Designing a minibinder against Aspergillus thioredoxin

A glutamate stands out on the surface of Aspergillus thioredoxin that concerns us here, its charged side chain bordering a mostly nonpolar patch of proline, alanine, methionine and leucine. The binder is a 67-residue protein of three helices. All structures and binding effects described here are computed, and none has been measured.

Target sequence: MAYSLPLDITDRFLCVTSKSEFDTLIESSKVVIIFCTAEWCGPCKAMDPLFYEHAAEYKERSDSMKFVKVDTDDVPELAQELGIRSIPAFLVFENGEKVDSAANPAALKQLVDWAAGQLE

Starting binder: SLKEELMSIVEAKLDELEKNGIITKEQREENRKFYRELFEVAKSPETLYAIPKAFMERARELVRQHQ

Predicted starting complex, target first:
């Protein structure tokens, strides 16, 4: 298929829809930050603007550092494999391995700052 | 500051929700800490204004669910 369409900032990160898509992503990217969420989750929706802000801040590094969302109701087998006990949850994978997690705004900022440092 | 003004709007609404029995004191305190952290780490005006919009949508849903 042709180009991925540009997405507006309110919709649009790579949404992982299968375990195999997730496995391919973490194996092919140096750093992946995953936001585990669900439609019913109010605190998750409150985190969306901050997650989008972090992603936009590192847009020029998107070849190496990916921001993605996983809906835990749509991909429950992935949520189970990742050990998700509560949402919102943020995970960072480096070179295909989970290296840290966060569940609140301050911890997310620290996780993103750390991940960006791995690219230098 | 804008962050303080936006946070005080959120705090006033949380107080109202608690006084009306829609959330508990513990829930109010948890939400206050959560939104304070959001406003603290957010940088852009676009993000700062988006946070209260998301909060108000959640507050309206909590009122509907309380009924």
């Amino acid at each position: 298929m042709a180009y991925s369409l540009p997405l507006d900032i309110t919709d649009r990160f790579l949404c992982v829809t299968s375990k195999s898509e997730f496995d391919t992503l973490i194996e092919s990217s140096k750093v992946v930050i995953i936001f585990c969420t669900a439609e019913w989750c109010g605190p998750c929706k409150a985190m969306d603007p901050l997650f989008y802000e972090h992603a936009a801040e590192y847009k020029e590094r998107s070849d190496s550092m990916k921001f993605v969302k996983v809906d835990t109701d749509d991909v429950p087998e992935l949520a189970q494999e990742l050990g998700i006990r509560s949402i919102p949850a943020f995970l960072v994978f480096e070179n295909g391995e989970k290296v840290d997690s966060a569940a609140n705004p301050a911890a997310l900022k620290q996780l993103v700052d750390w991940a960006a440092g791995q690219l230098e | 500051s804008l962050k303080e003004e936006l946070m005080s709007i959120v705090e006033a609404k949380l107080d109202e929700l608690e006084k009306n029995g829609i959330i508990t004191k513990e829930q109010r305190e948890e939400n206050r800490k959560f939104y304070r952290e959001l406003f603290e780490v957010a940088k852009s005006p676009e993000t700062l204004y988006a946070i209260p919009k998301a909060f108000m949508e959640r507050a309206r849903e909590l009122v509907r669910q309380h009924q």

At the start, F34, Y35, E37, L38 and V41 of the binder's second helix cover target P43, A46, M47, L50 and P105. The following loop and third helix hydrogen-bond to the glutamate, target E53, through K43, S44 and T47. Each variant is made from the current lead, initially this design, and compared with it. Mutations are kept only when their variant becomes the lead.

F34I with E37D is predicted to bind more weakly. The binder's phenylalanine spans target P43, A46, M47 and P105, whereas isoleucine reaches only P43. The shortened acid still meets target P105, so loss of the broad ring is the likelier cause.

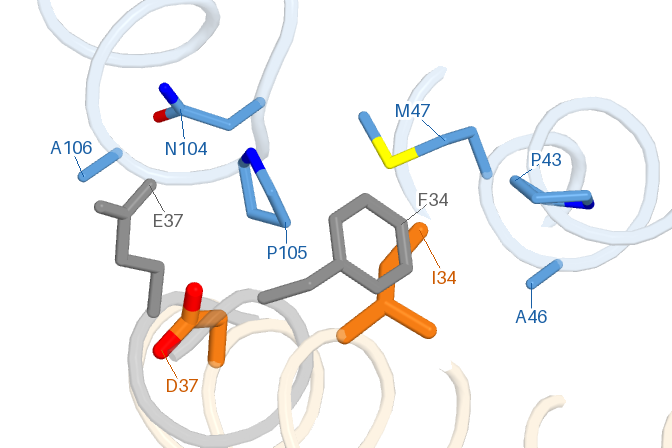
F34I and E37D near target P43, A46, M47 and P105, with old side chains gray, new ones orange and target residues blue. Each close-up shows one of several predicted models, with close polar atoms joined by dashes; the text follows the consensus of the predictions, so the two can differ.

E37Q with V41L is predicted to bind more tightly and becomes the current lead. Glutamine stays against target P105 and adds a hydrogen bond to the backbone of A106. Leucine offers a larger nonpolar side chain to valine's former partners, target L50, P105 and K109. Either mutation could supply the gain.

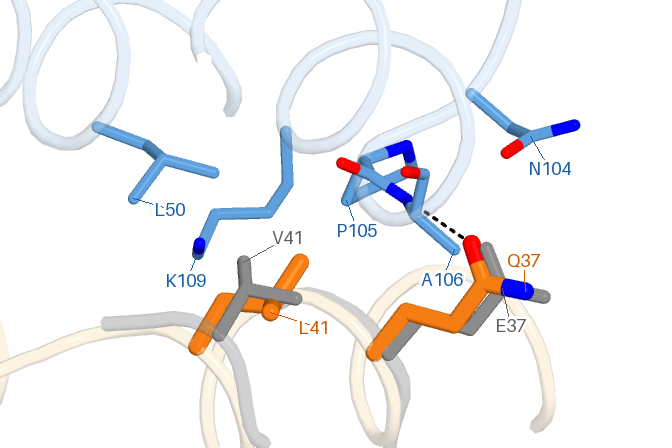
V41L and E37Q beside target L50, P105, A106 and K109.

Combining F34K with R58L is predicted to impair binding. Lysine keeps only target P105 among the ring's partners, and binder L38 loses target A46. In the third helix, leucine meets target G42 as arginine does. A charge in place of the ring probably suits the nonpolar patch poorly.

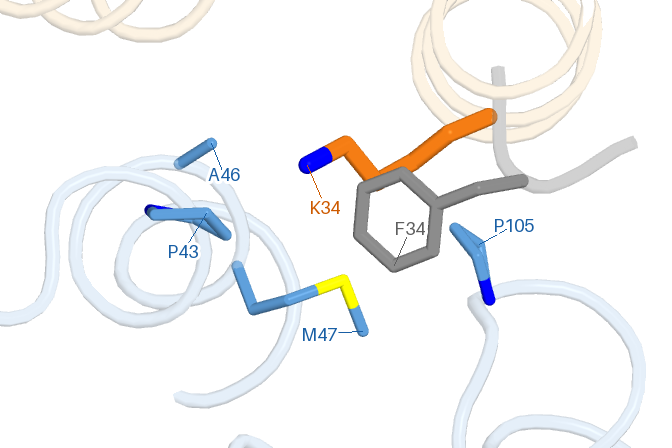
F34K with target P43, A46, M47 and P105.

The variant carrying A42S and I51V is predicted to bind much more weakly. In the binder's loop, alanine and serine alike only graze target L50 and E53. In its third helix, I51 rests on target P49, while the smaller valine merely brushes A46. That lost packing may contribute, though the contacts hardly explain so large an effect.

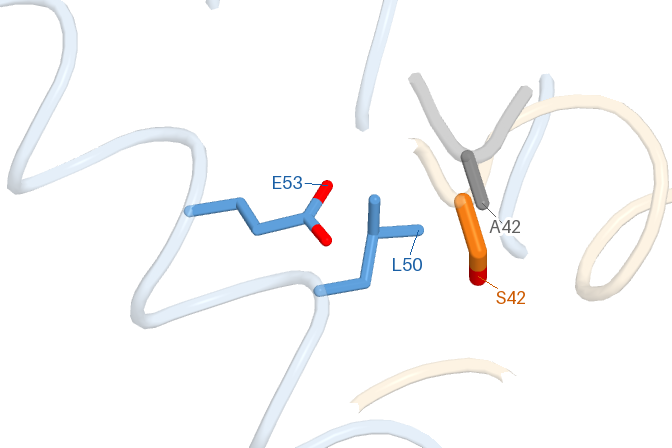
A42S near target L50 and E53.

Q37R and I51K together are predicted to impair binding severely. Arginine loses glutamine's hold on target P105 and A106. The binder sits differently, with its new lysine away from target P49, lying against E39 and forming salt bridges to D71 and D74. New salt bridges need not mean a better interface.

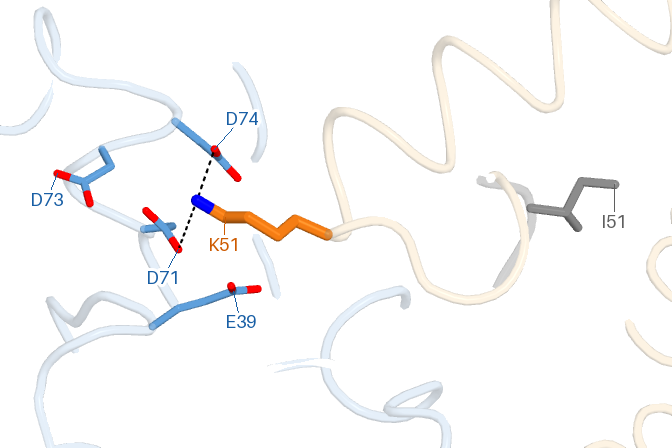
I51K with target E39, D71, D73 and D74, the old binder superimposed on the new pose.

With K43E and R58M, predicted binding is about the same, and the lead stands. The binder's loop loses its salt bridge to target E57 and brings a like charge near E53, yet its backbone hydrogen bond to E53 survives. Methionine takes over arginine's contact with target G42. Either the salt bridge matters little or the mutations offset each other.

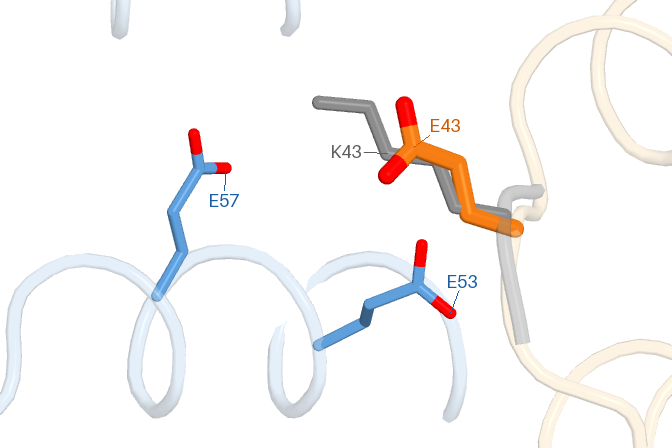
K43E beside target E53 and E57.

I51V paired with A54E is predicted to bind far more weakly. In the lead, binder I51 lies on target P49, and A54 just reaches target K45 and A46. The variant cannot be placed reliably, so its contacts are unknown. Every variant that alters I51 fares badly, which suggests a need for isoleucine, although each carries a second mutation.

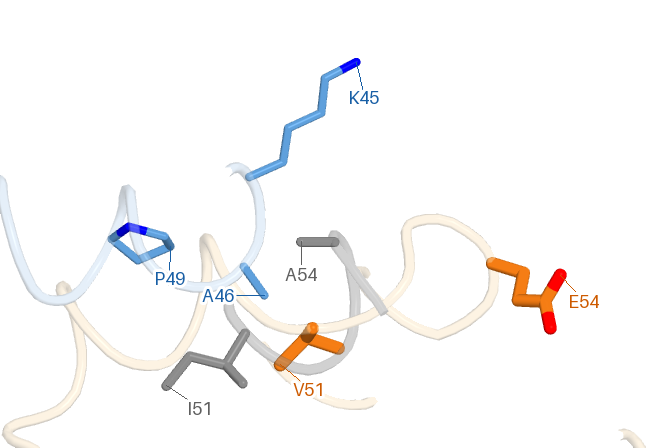
I51V and A54E overlaid on the earlier pose, near target K45, A46 and P49.

Much weaker binding is predicted for Q37Y with K43H. The original glutamine bonds to the backbone of target A106, and the lysine engages target E53 and E57. No dependable arrangement emerges for the replacements. Since position 43 has already accepted glutamate, the bulky tyrosine is the stronger suspect.

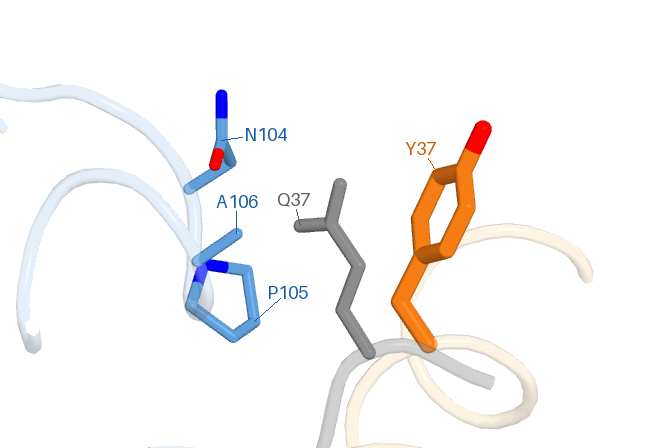
Q37Y with target N104, P105 and A106.

F34H plus L41Y is predicted to impair binding greatly. Binder F34 and L41 cover the patch from target P43 across to L50 and K109, and without them the binder's position is uncertain. Histidine may be too polar for this surface, or tyrosine too large.

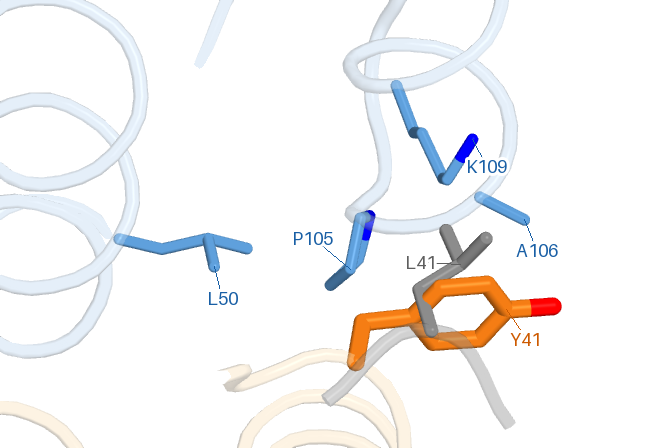
L41Y among target L50, P105, A106 and K109.

S44A with R58F is predicted to improve binding, and both join the current lead. Alanine gives up serine's side-chain hydrogen bond to target E53 but keeps the backbone one. Phenylalanine extends the contact at target G42 to P43, and binder Q37 now also rests against target A106. Aromatic rings often pack well on glycine and proline, a plausible reason for the gain, though neither mutation is tested alone.

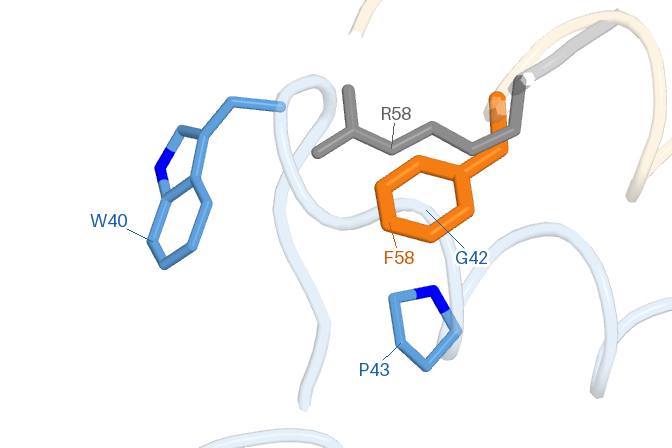
R58F beside target W40, G42 and P43.

L38N with A50L is predicted to bind much more weakly. Binder L38 sits amid target A46, M47, L50 and P105, where polar asparagine finds no lasting partner. The new leucine in the third helix meets target K45 and A46, whereas alanine meets P49. The binder shifts, its Q37 losing target A106 and its L41 losing target K109. Both a lost nonpolar anchor and added bulk could displace it.

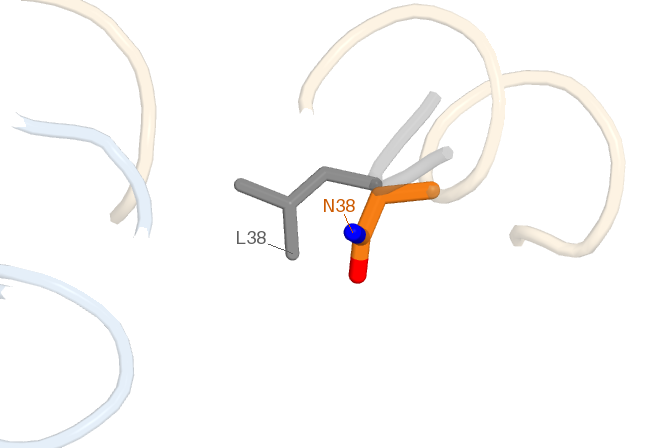
L38N, with the old binder superimposed on the new pose.

For Q37L with K43N, the prediction is weaker binding. Leucine keeps target P105, but its side chain cannot hydrogen-bond to A106, which binder L41 now touches. Asparagine keeps the backbone bond to target E53 and loses the salt bridge to E57. As that bridge seems dispensable in the K43E variant, the missing glutamine bond is the likelier explanation.

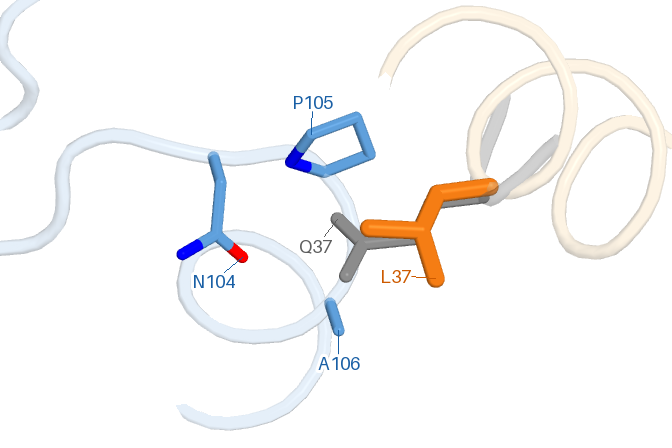
Q37L near target N104, P105 and A106.

L38I and K43L are predicted to impair binding sharply. The lead's contacts, from L38 to the nonpolar patch and from K43 to target E53 and E57, cannot be followed because the modelled complex is unreliable. Isoleucine branches closer to the backbone than leucine, so shape may matter at binder position 38 as well as hydrophobicity.

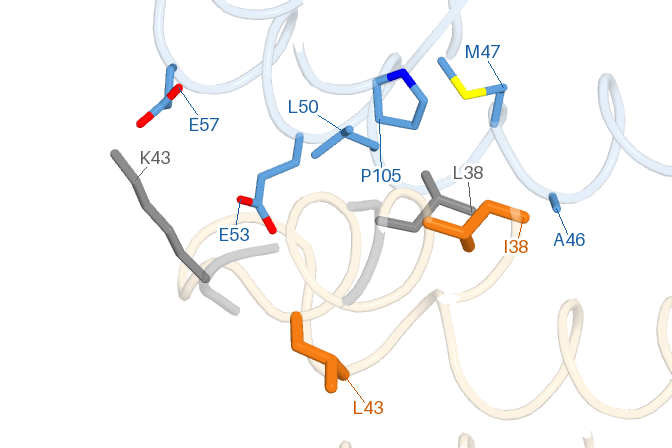
L38I and K43L overlaid on the earlier pose, with target M47, L50, E53, E57 and P105.

The F34I and L38D variant is predicted to bind far more weakly. It replaces both binder residues that lie on target M47, and it has no trustworthy placement. Burying aspartate against a nonpolar surface is expected to be costly, and the smaller isoleucine probably adds to the loss.

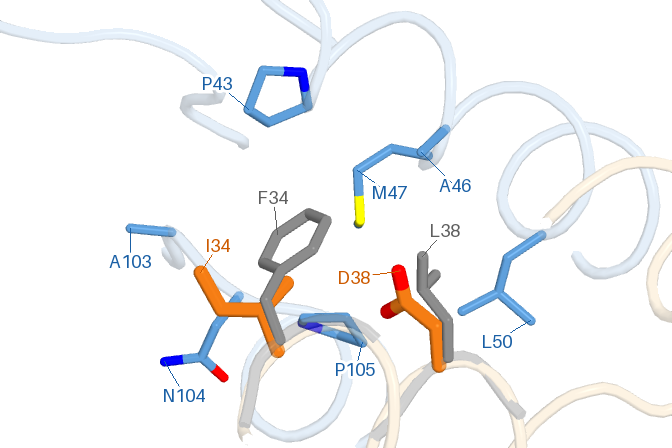
L38D and F34I overlaid on the earlier pose, near target P43, A46, M47, L50 and P105.

Introducing A42K and A44Y is predicted to weaken binding greatly. In the lead's loop, A42 skims target L50 and E53, while A44 bonds to E53 through its backbone. The new contacts cannot be established, but large side chains may crowd this close approach.

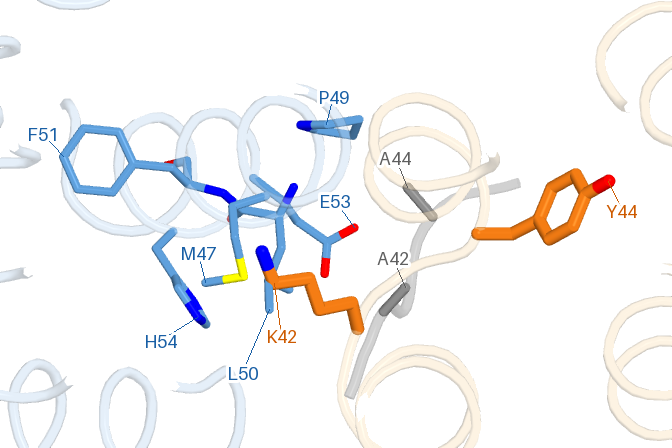
A42K and A44Y overlaid on the earlier pose, with target P49, L50, E53 and H54.

Y35F with A42K is predicted to bind much more weakly too. Binder Y35 lies against target A46, and phenylalanine removes only its hydroxyl. Again the binder's placement is unresolved. The recurrence of A42K points toward the lysine, without excluding a role for the hydroxyl.

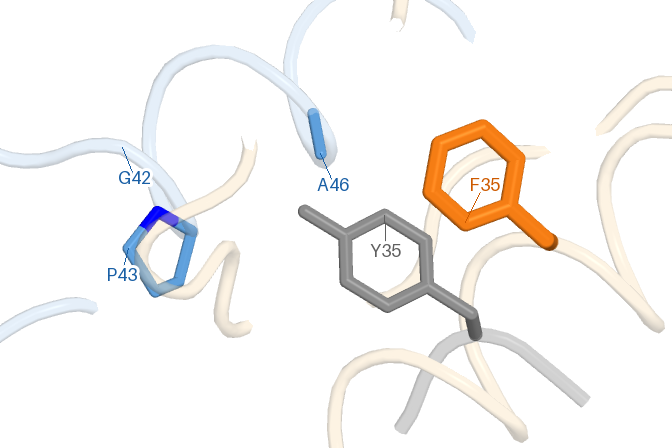
Y35F overlaid on the earlier pose, beside target G42, P43 and A46.

N31Y with T47S is predicted to bind more tightly and becomes the current lead. In the second helix, tyrosine lightly brushes target P43, where asparagine has no stable contact. Serine keeps threonine's hydrogen bond to target E53 but not its packing against P49 and E53. Elsewhere, binder F34 gains target N104, and binder K43 loses its bridge to target E57. These mixed changes do not clearly explain the gain.

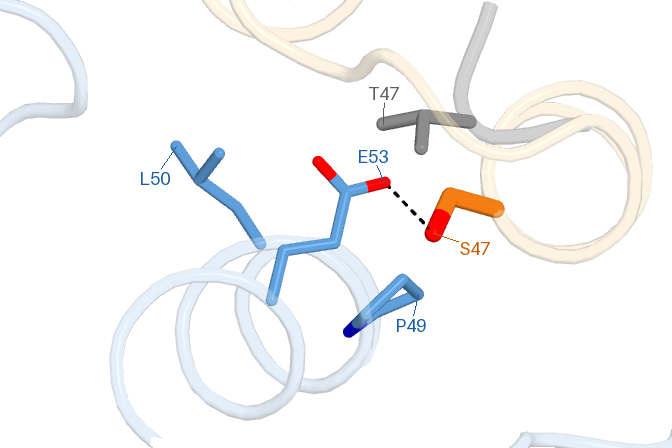
T47S with target P49, L50 and E53.

K13R with E26Q leaves predicted binding essentially unchanged, and neither is kept. These positions, in the binder's first and second helices, make no consistent contact with the target before or after mutation.

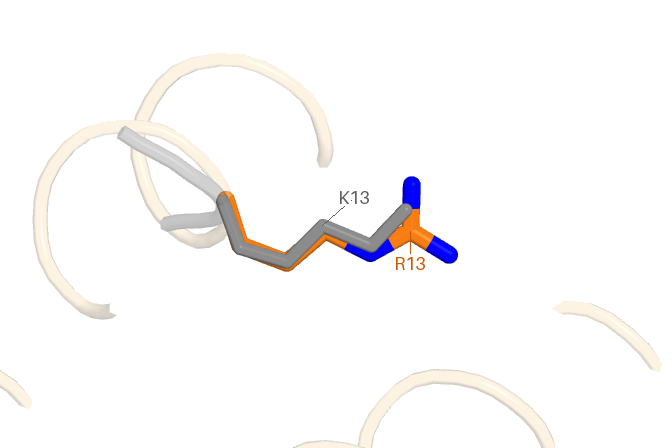
K13R on the binder.

The best design therefore carries N31Y, E37Q, V41L, S44A, T47S and R58F. It is predicted to bind much more tightly than the start, and its interface is modelled with confidence.

Final binder: SLKEELMSIVEAKLDELEKNGIITKEQREEYRKFYRQLFELAKAPESLYAIPKAFMEFARELVRQHQ

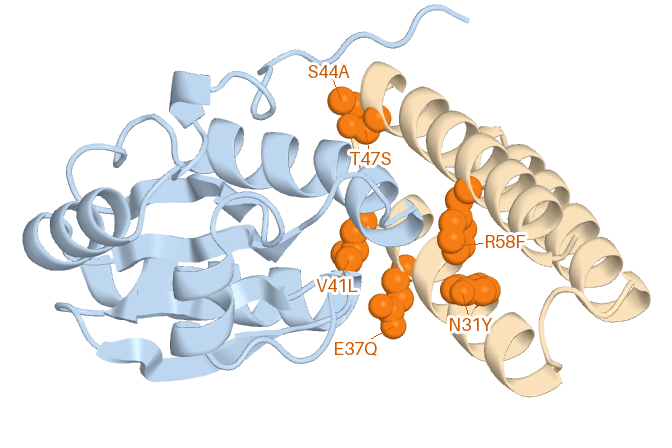
The final complex, with the target pale blue, the binder pale orange and side chains that differ from the start as orange spheres.

The predictions favor a binder that covers the target's patch around M47, L50 and P105 with well-fitted nonpolar side chains: phenylalanine at 34 and leucines at 38 and 41, with Y35 alongside. At the rim, they favor glutamine at binder position 37, bonding to the backbone of target A106, and phenylalanine at 58 over target G42 and P43. Target E53 is held by the backbone of binder residues 43 and 44 and a small hydroxyl side chain at 47, while a salt bridge to target E57 appears optional.

They also favor keeping binder I51 and the alanines at 42, 44, 50 and 54. They disfavor polar, charged or beta-branched replacements at 34 and 38, loss of the glutamine at 37, and bulk at those alanines. Because the mutations come in pairs, each preference for a single position remains an inference.